The starting design is a helical minibinder of 92 residues that sits against a bacterial transglutaminase-like domain-containing protein. All structures and outcomes here are computed predictions, and none has been tested by experiment.

Target sequence: MKTYLEYAETLKTEGSDVIEIAKKIQAYINKNLVSEVYHPCSILESRFTPGEIAFALKMRSCGAVTNIASEMLRHIGYKVKKVHGTTPASPDHAWIKVEDSNKKWVSLDLSQEEMTDLKSHVEIADCAEWEEINDILLKTHLRFISESID

Starting binder sequence: MTKKEAAIYQLTWVLKQMKDNRALLDFFVRHIDDPGVREIMEEVRDVVLEDADSEEGERRIEKGLSKLSEEQLLALIVLGKASIFAYRMRNQ

Predicted complex (target, then binder):
């Protein structure tokens, strides 16, 4: 079992609501992952990086954190949506929504060092649109690479 | 900020990543299928190459992009990111 999923399992038994669990996940991410400034992988493509690989490379880009946190929360039974959008400081950004015990979706940005409100986060694409966008992006990339070989 | 305004903001940022690379911008624009969208983006490309970093340049870019629908803006964000990624992979 992946190390971060083993940690996530310990959170399931604490009886905390999703916000308290998310704070612990955020602290775990802050402890174990390195900011993208210090990592060789490009932020533009971190959203294609599976959580296991991103964690092994200690990637702390918004895309990598979104993938790792989604895997952790889903592993312990939460419904999670990945979202794509913008903030004033980060024009190309990603975060999550998680369904709480009252069936309400809560927006969380676990790539930040502290839990903050997301008043300035603007969603451009939800989970379904984002997955379609990623698929189109990958296919377009493979097509462009193929063209240059010729 | 509305969803459309956010998409314009993000696409402007994507275009600025290409500001010093005419070949990359030409590649991006050439791959736009819709002739009407392509014509708009040719004008925007010229502003990006001329004046991407000034406040006036940004306003001109955003004014051009405002002529596009949310759906068209999203498709261009995808195309722009794919173009940048493919270009960077060729140069490794």
């Amino acid at each position: 079992m992946k190390t971060y999923l083993e940690y996530a399992e310990t959170l399931k038994t604490e009886g905390s609501d999703v916000i308290e669990i998310a704070k612990k996940i955020q602290a775990y991410i802050n402890k174990n992952l390195v900011s993208e400034v210090y990592h060789p992988c490009s932020i533009l493509e971190s959203r294609f990086t599976p959580g296991e690989i991103a964690f092994a490379l200690k990637m702390r880009s918004c895309g990598a954190v979104t993938n790792i946190a989604s895997e952790m929360l889903r592993h312990i039974g939460y419904k999670v949506k990945k979202v794509h959008g913008t903030t004033p400081a980060s024009p190309d950004h990603a975060w999550i929504k998680v369904e709480d015990s009252n069936k309400k979706w809560v927006s969380l940005d676990l790539s930040q060092e502290e839990m903050t409100d997301l008043k300035s986060h603007v969603e451009i694409a939800d989970c379904a649109e984002w997955e379609e966008i990623n698929d189109i992006l990958l296919k377009t990339h493979l097509r462009f690479i193929s063209e240059s070989i010729d | 900020m509305t969803k459309k305004e956010a998409a314009i903001y993000q696409l402007t940022w994507v275009l600025k990543q290409m500001k010093d690379n005419r070949a990359l911008l030409d590649f991006f624009v050439r791959h736009i299928d819709d002739p009407g969208v392509r014509e708009i983006m040719e004008e925007v490309r010229d502003v990006v190459l001329e004046d991407a970093d000034s406040e006036e340049g940004e306003r001109r870019i955003e004014k051009g992009l405002s002529k596009l629908s949310e759906e068209q803006l999203l498709a261009l964000i995808v195309l722009g990111k794919a173009s940048i990624f493919a270009y960077r992979m060729r140069n490794q």

Binder helix 1 lies across the target's strands and an adjoining loop, with K3 and A6 against target I124, and Y9, Q10 and W13 around target P91. Binder helix 5 follows the target from I133 to S148, and its K81 forms a salt bridge with target D92. Binder helix 2 rests F27 and H31 on target F144. Each mutant carries changes to the binder and is compared with the working design, meaning the best one so far.

Y9R, in helix 1, comes out behind in the prediction. The tyrosine lies against target T86 and P91 and hydrogen bonds to the backbone of target P88. The mutant cannot be placed reliably, but a flexible, charged arginine is plausibly a poor substitute for a ring beside proline.

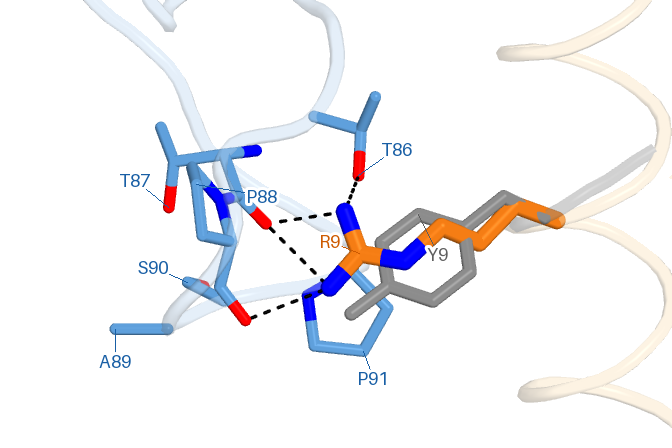
Y9R near target T86, P88 and P91, with the old side chain gray, the new one orange and target residues blue. The close-ups each come from a single predicted structure, whose polar contacts are dashed; the text goes by what most predictions agree on, which may be fewer bonds.

H31F+A86S is less likely to bind, by the model. Both original residues touch target F144, from helices 2 and 5 respectively. One change puts in a larger, nonpolar ring and the other adds a hydroxyl. No dependable arrangement emerges, and their effects cannot be separated.

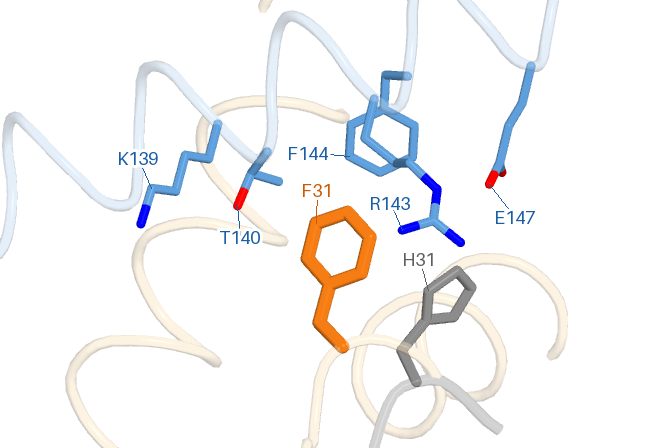
H31F beside target R143, F144 and E147.

The prediction puts F27A+L79F behind as well. Binder F27 and L79 both lean on target F144, so this mutant removes a ring from helix 2 and adds one to helix 5. The new ring apparently does not compensate, though with the binder's placement uncertain, either change could be responsible.

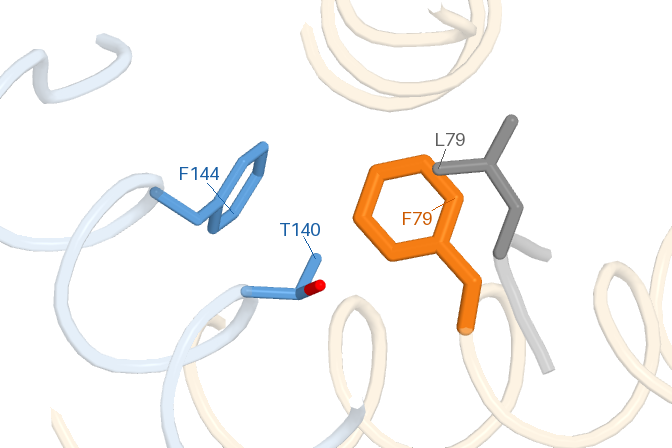
L79F with target T140 and F144.

Q10R makes the design less likely to bind, by the model. From helix 1, the glutamine hydrogen bonds to target H84 and to the backbone of target G85 and P91. Its amide can both donate and accept hydrogen bonds, whereas arginine's longer side chain only donates. That mismatch is a likely cause, although there is no trustworthy structure to confirm it.

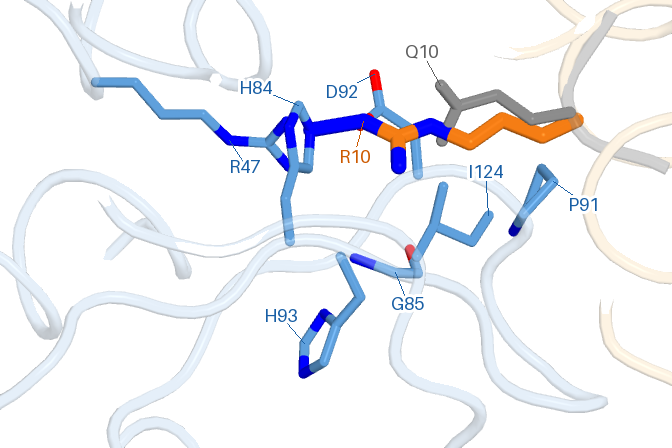
Q10R among target H84, G85, P91 and D92.

Q10L+L74W also comes out behind in the prediction. Leucine cannot make the glutamine's side-chain hydrogen bonds, and tryptophan adds bulk where binder L74, in helix 5, meets target I133. The complex is too uncertain to show which matters more.

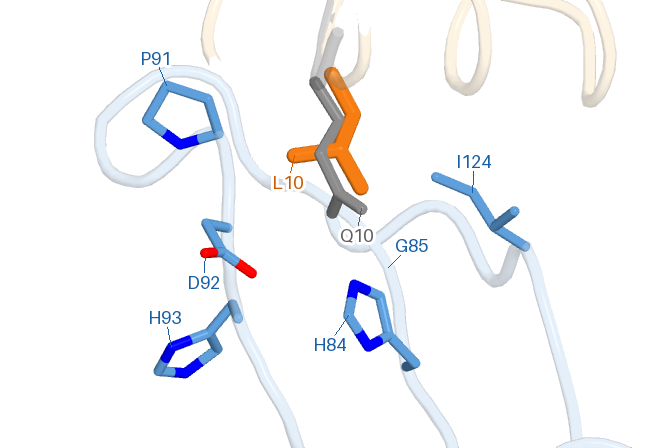
Q10L among target H84, P91, D92 and I124.

R90H is about as likely to bind as the start, by the model, and is not kept. In helix 5, arginine hydrogen bonds to the backbone of target F144 and touches target S148, while histidine simply rests against F144. Binder F27 gains contacts and binder K3 loses its salt bridge to target E129, among other shifts, so gains and losses may cancel.

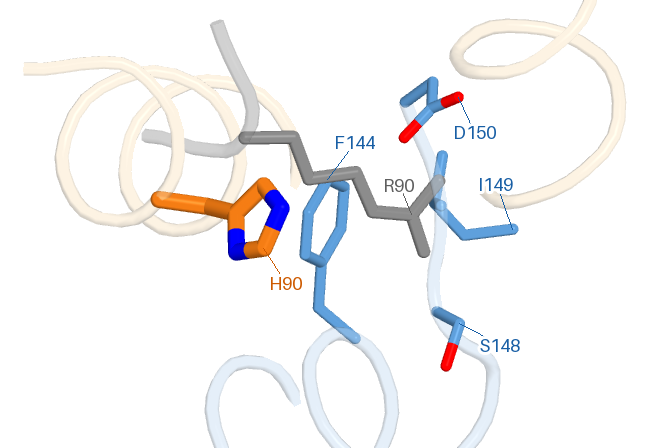
R90H near target F144 and S148.

Y9W+R90M comes out ahead in the prediction and becomes the working design. Tryptophan gives up the hydrogen bond to target P88 but covers target S90 as well as T86 and P91. Methionine likewise trades a backbone hydrogen bond for packing, against target H141, F144 and I145, and binder Q10 gains a hydrogen bond to target D92. Broader nonpolar contact may be the benefit, but neither change can be credited alone.

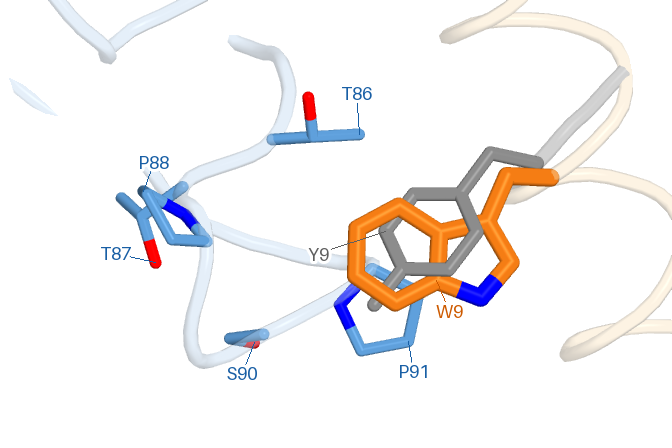
Y9W against target T86, S90 and P91.

With W13R+I77N, the binder is far less likely to bind, by the model. W13, in helix 1, covers target P91 and D92, while I77, in helix 5, has no consistent contact with the target. Arginine could in principle pair with the aspartate, yet no reliable complex forms. Losing the broad ring may be the cause, or asparagine may unsettle the binder's own helix.

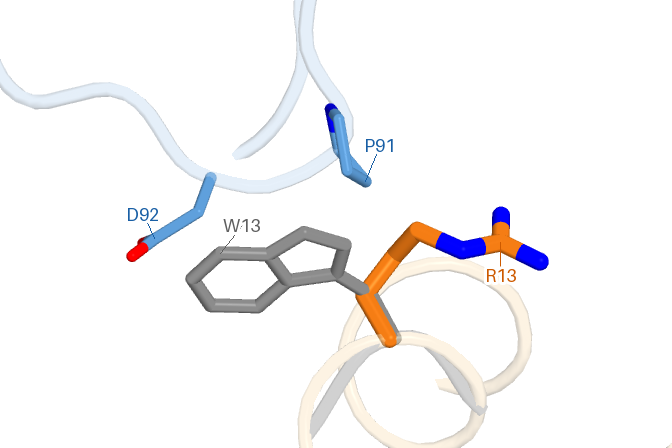
W13R, laid onto the earlier design's pose, beside target P91 and D92.

A7M, in helix 1, is more likely to bind, by the model, and is carried forward. Alanine and methionine both touch target I124, so no new partner explains the gain. The longer nonpolar side chain presumably fits against the isoleucine more fully.

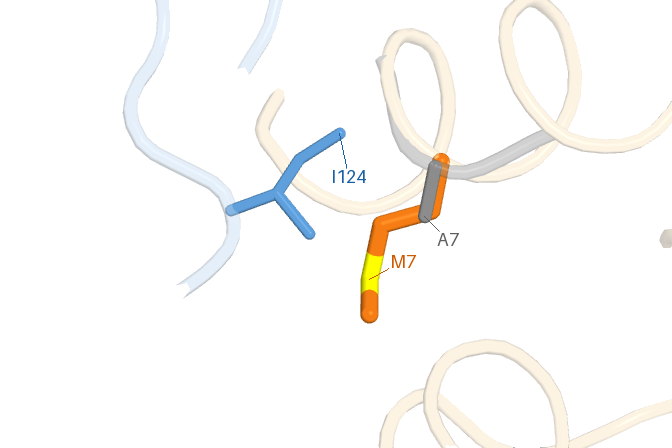
A7M next to target I124.

H31S+L74I falls behind in the prediction. In the working design, binder H31 lies against target R143 and hydrogen bonds to target E147, whereas serine makes only a hydrogen bond to R143. Binder position 74 just grazes the target with either side chain. The histidine looks like the larger loss, though it is not tested alone.

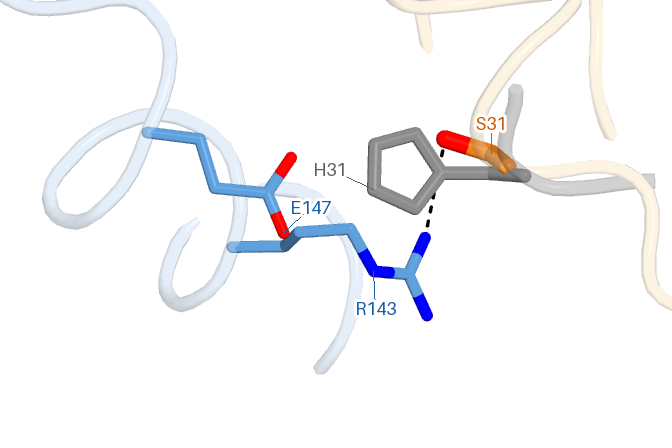
H31S with target R143 and E147.

K3N+F85E comes out far behind in the prediction. In helix 1, asparagine swaps the lysine's packing against target I124 for a hydrogen bond to the backbone of target E123. In helix 5, F85 nestles among target E45, F48, L137 and H141, while glutamate reaches only target L44 and L137. A negative charge in this largely nonpolar site, near target E45, is probably costly, though K3N may contribute.

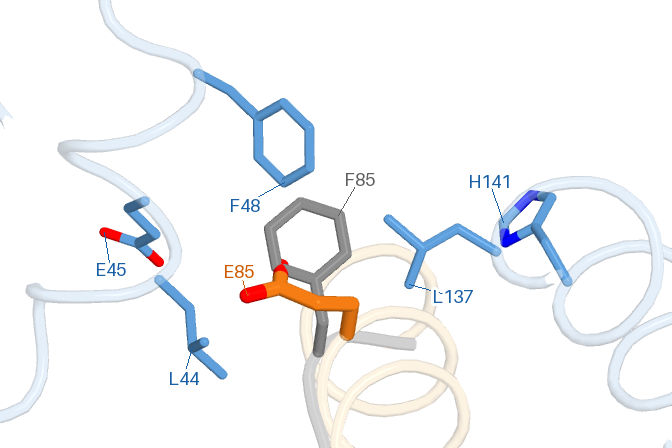
F85E among target L44, E45, F48, L137 and H141.

By the model, S83Q is more likely to bind, and it joins the working design. The serine in helix 5 only brushes target T140, and the longer glutamine settles against it. Binder L24 now meets target F144 and binder Y87 meets target I149, while binder A82 and M90 lose contact with target T140 and I145 respectively. The gain may reflect both the added reach and a small resettling of the helices.

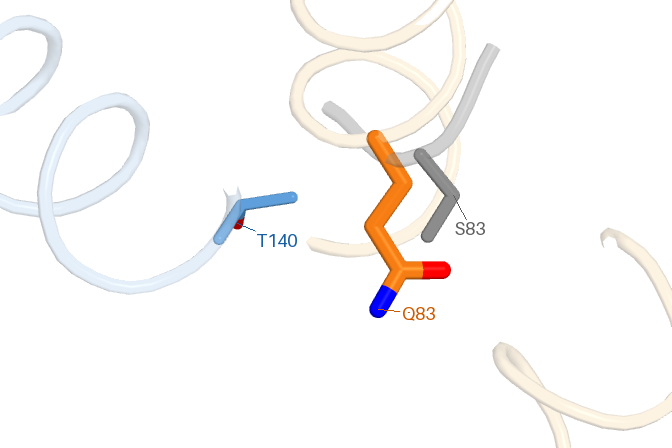
S83Q beside target T140.

F27L leaves the design far less likely to bind, by the model. The phenylalanine in helix 2 now spans target R143, F144, E147 and I149, and leucine retains only F144. Binder L24 and Y87 also come away from target F144, and binder A86 from target T140. Hydrophobic character alone seems insufficient here, and the ring may help seat its neighbours.

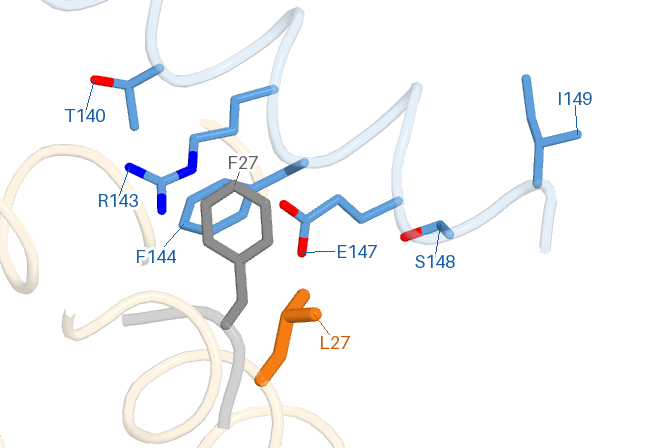
F27L facing target R143, F144, E147 and I149.

V78K+Y87H, both in helix 5, comes out ahead in the prediction, and both changes are kept. Histidine maintains the tyrosine's contact with target F144 and D150, loses target I149, and adds a hydrogen bond to the D150 backbone. Binder position 78 stays peripheral, with valine skimming target I136 and lysine skimming target E132. The new hydrogen bond may help, as may a positive charge near an acidic residue.

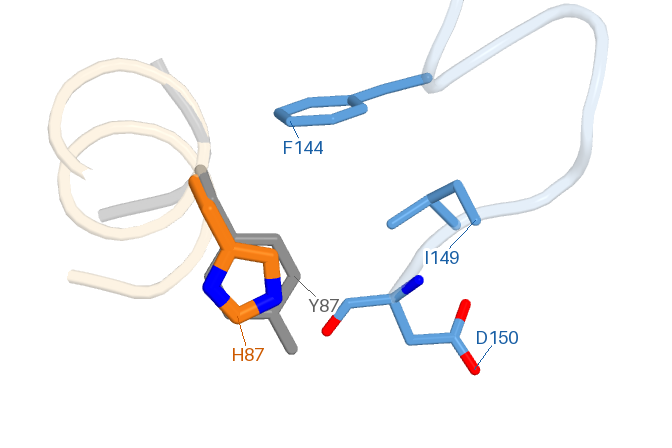
Y87H with target F144, I149 and D150.

K81R, in helix 5, is less likely to bind, by the model. The lysine touches target L44 and pairs with target D92, close to the positive target R47. Arginine keeps that pairing, adds a salt bridge to target E45 and exchanges L44 for target W130. However, binder Q10 loses its hydrogen bonds to target G85 and D92, suggesting that the bulkier group disturbs a more valuable network next door.

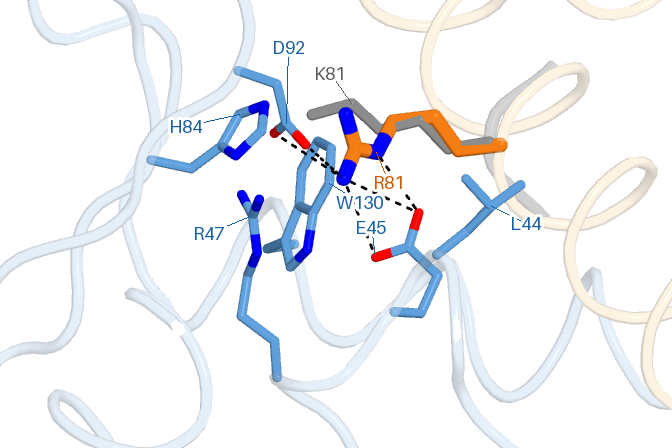
K81R among target L44, E45, R47, D92 and W130.

The prediction places W9Y+F27D far behind. Tyrosine recovers its hydrogen bond to the backbone of target P88 but loses target S90. Aspartate forms a salt bridge with target R143, at the price of the phenylalanine's packing and a like charge near target E147. Binder Q10 also loses its hydrogen bond to target H84. Given the F27L result, the missing ring at 27 probably accounts for much of the drop.

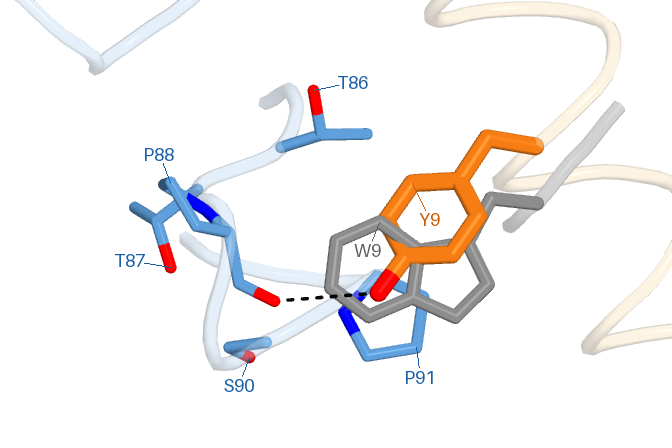
W9Y by target T86, P88, S90 and P91.

L74K+K81M is much less likely to bind, by the model. Lysine at 74 replaces a contact with target A125 by a salt bridge to target E129. Methionine at 81 touches target W130 and removes the like charge near target R47, but cannot pair with target D92. As with K81R, binder Q10 loses its hydrogen bonds to target G85 and D92, which hints that K81 supports them, although L74K may share in the outcome.

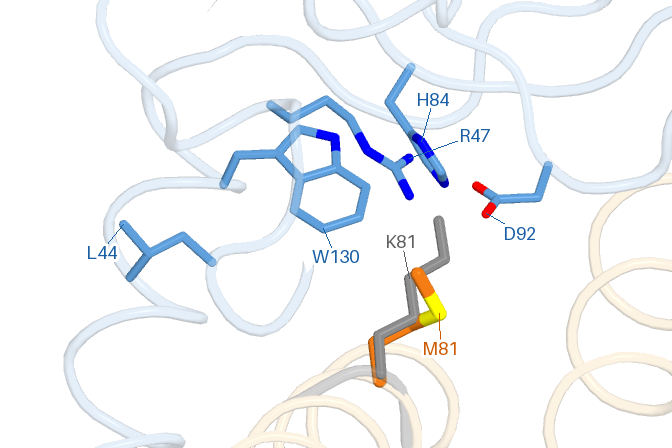
K81M near target R47, D92 and W130.

F27V comes out far behind in the prediction. The short, branched valine scarcely reaches target E147 and leaves the rest of the ring's patch uncovered. Binder L24 and H87 lose target F144, and binder A86 loses target T140. This echoes F27L and supports the idea that the ring holds this side of the interface together.

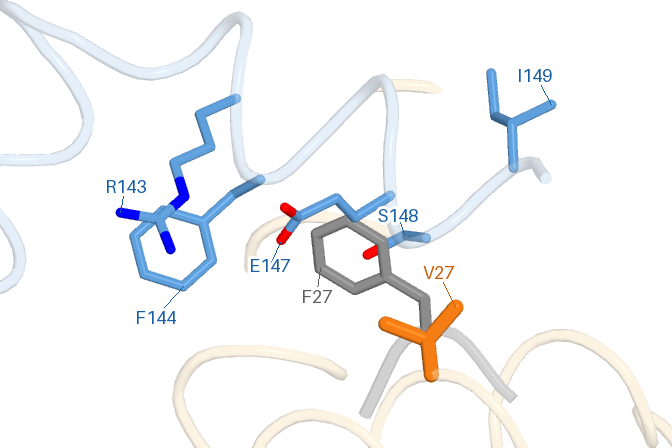
F27V facing target R143, F144, E147 and I149.

The best design overall is A7M+Y9W+V78K+S83Q+Y87H+R90M. It comes out far ahead of the start in the prediction, and its interface is modelled with confidence.

Final binder sequence: MTKKEAMIWQLTWVLKQMKDNRALLDFFVRHIDDPGVREIMEEVRDVVLEDADSEEGERRIEKGLSKLSEEQLLALIKLGKAQIFAHRMMNQ

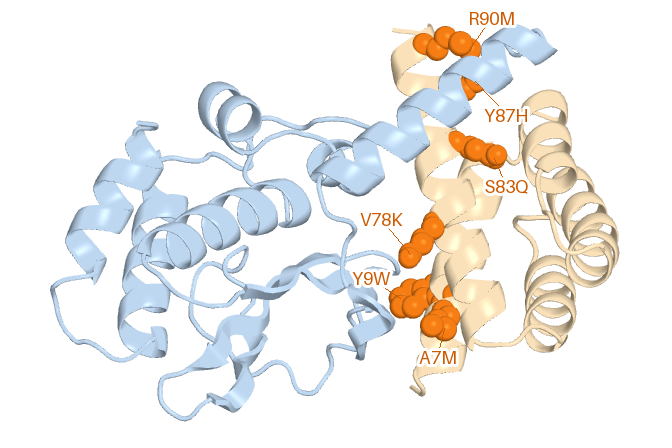
The whole final complex, with the target pale blue, the binder pale orange and side chains that differ from the start as orange spheres.

On the target's strands and loop, the predictions favor large nonpolar side chains around a well-placed polar one. Binder M7 lies on target I124, W9 and W13 flank target P91, and Q10 hydrogen bonds to target H84, G85, P91 and D92. Lysine is the preferred residue of those tried at binder position 81, where it pairs with target D92 and leaves the Q10 network intact.

On the target's helices and the tail beyond them, the clearest preference is for phenylalanine at binder position 27, spread over target R143, F144, E147 and I149. The predictions also favor glutamine over serine at binder position 83, although its contact with target T140 is not a steady feature of the final complex. Paired changes lend less direct support to binder F85 against target F48 and L137, binder H31 by target E147, and binder H87 and M90 around target F144 and D150.

The predictions argue against shrinking F27, replacing Q10 or K81, and putting charged side chains in place of the interface's aromatic rings. A new salt bridge is not enough in itself, since the mutants that gain one while losing ring packing or Q10's hydrogen bonds all come out behind.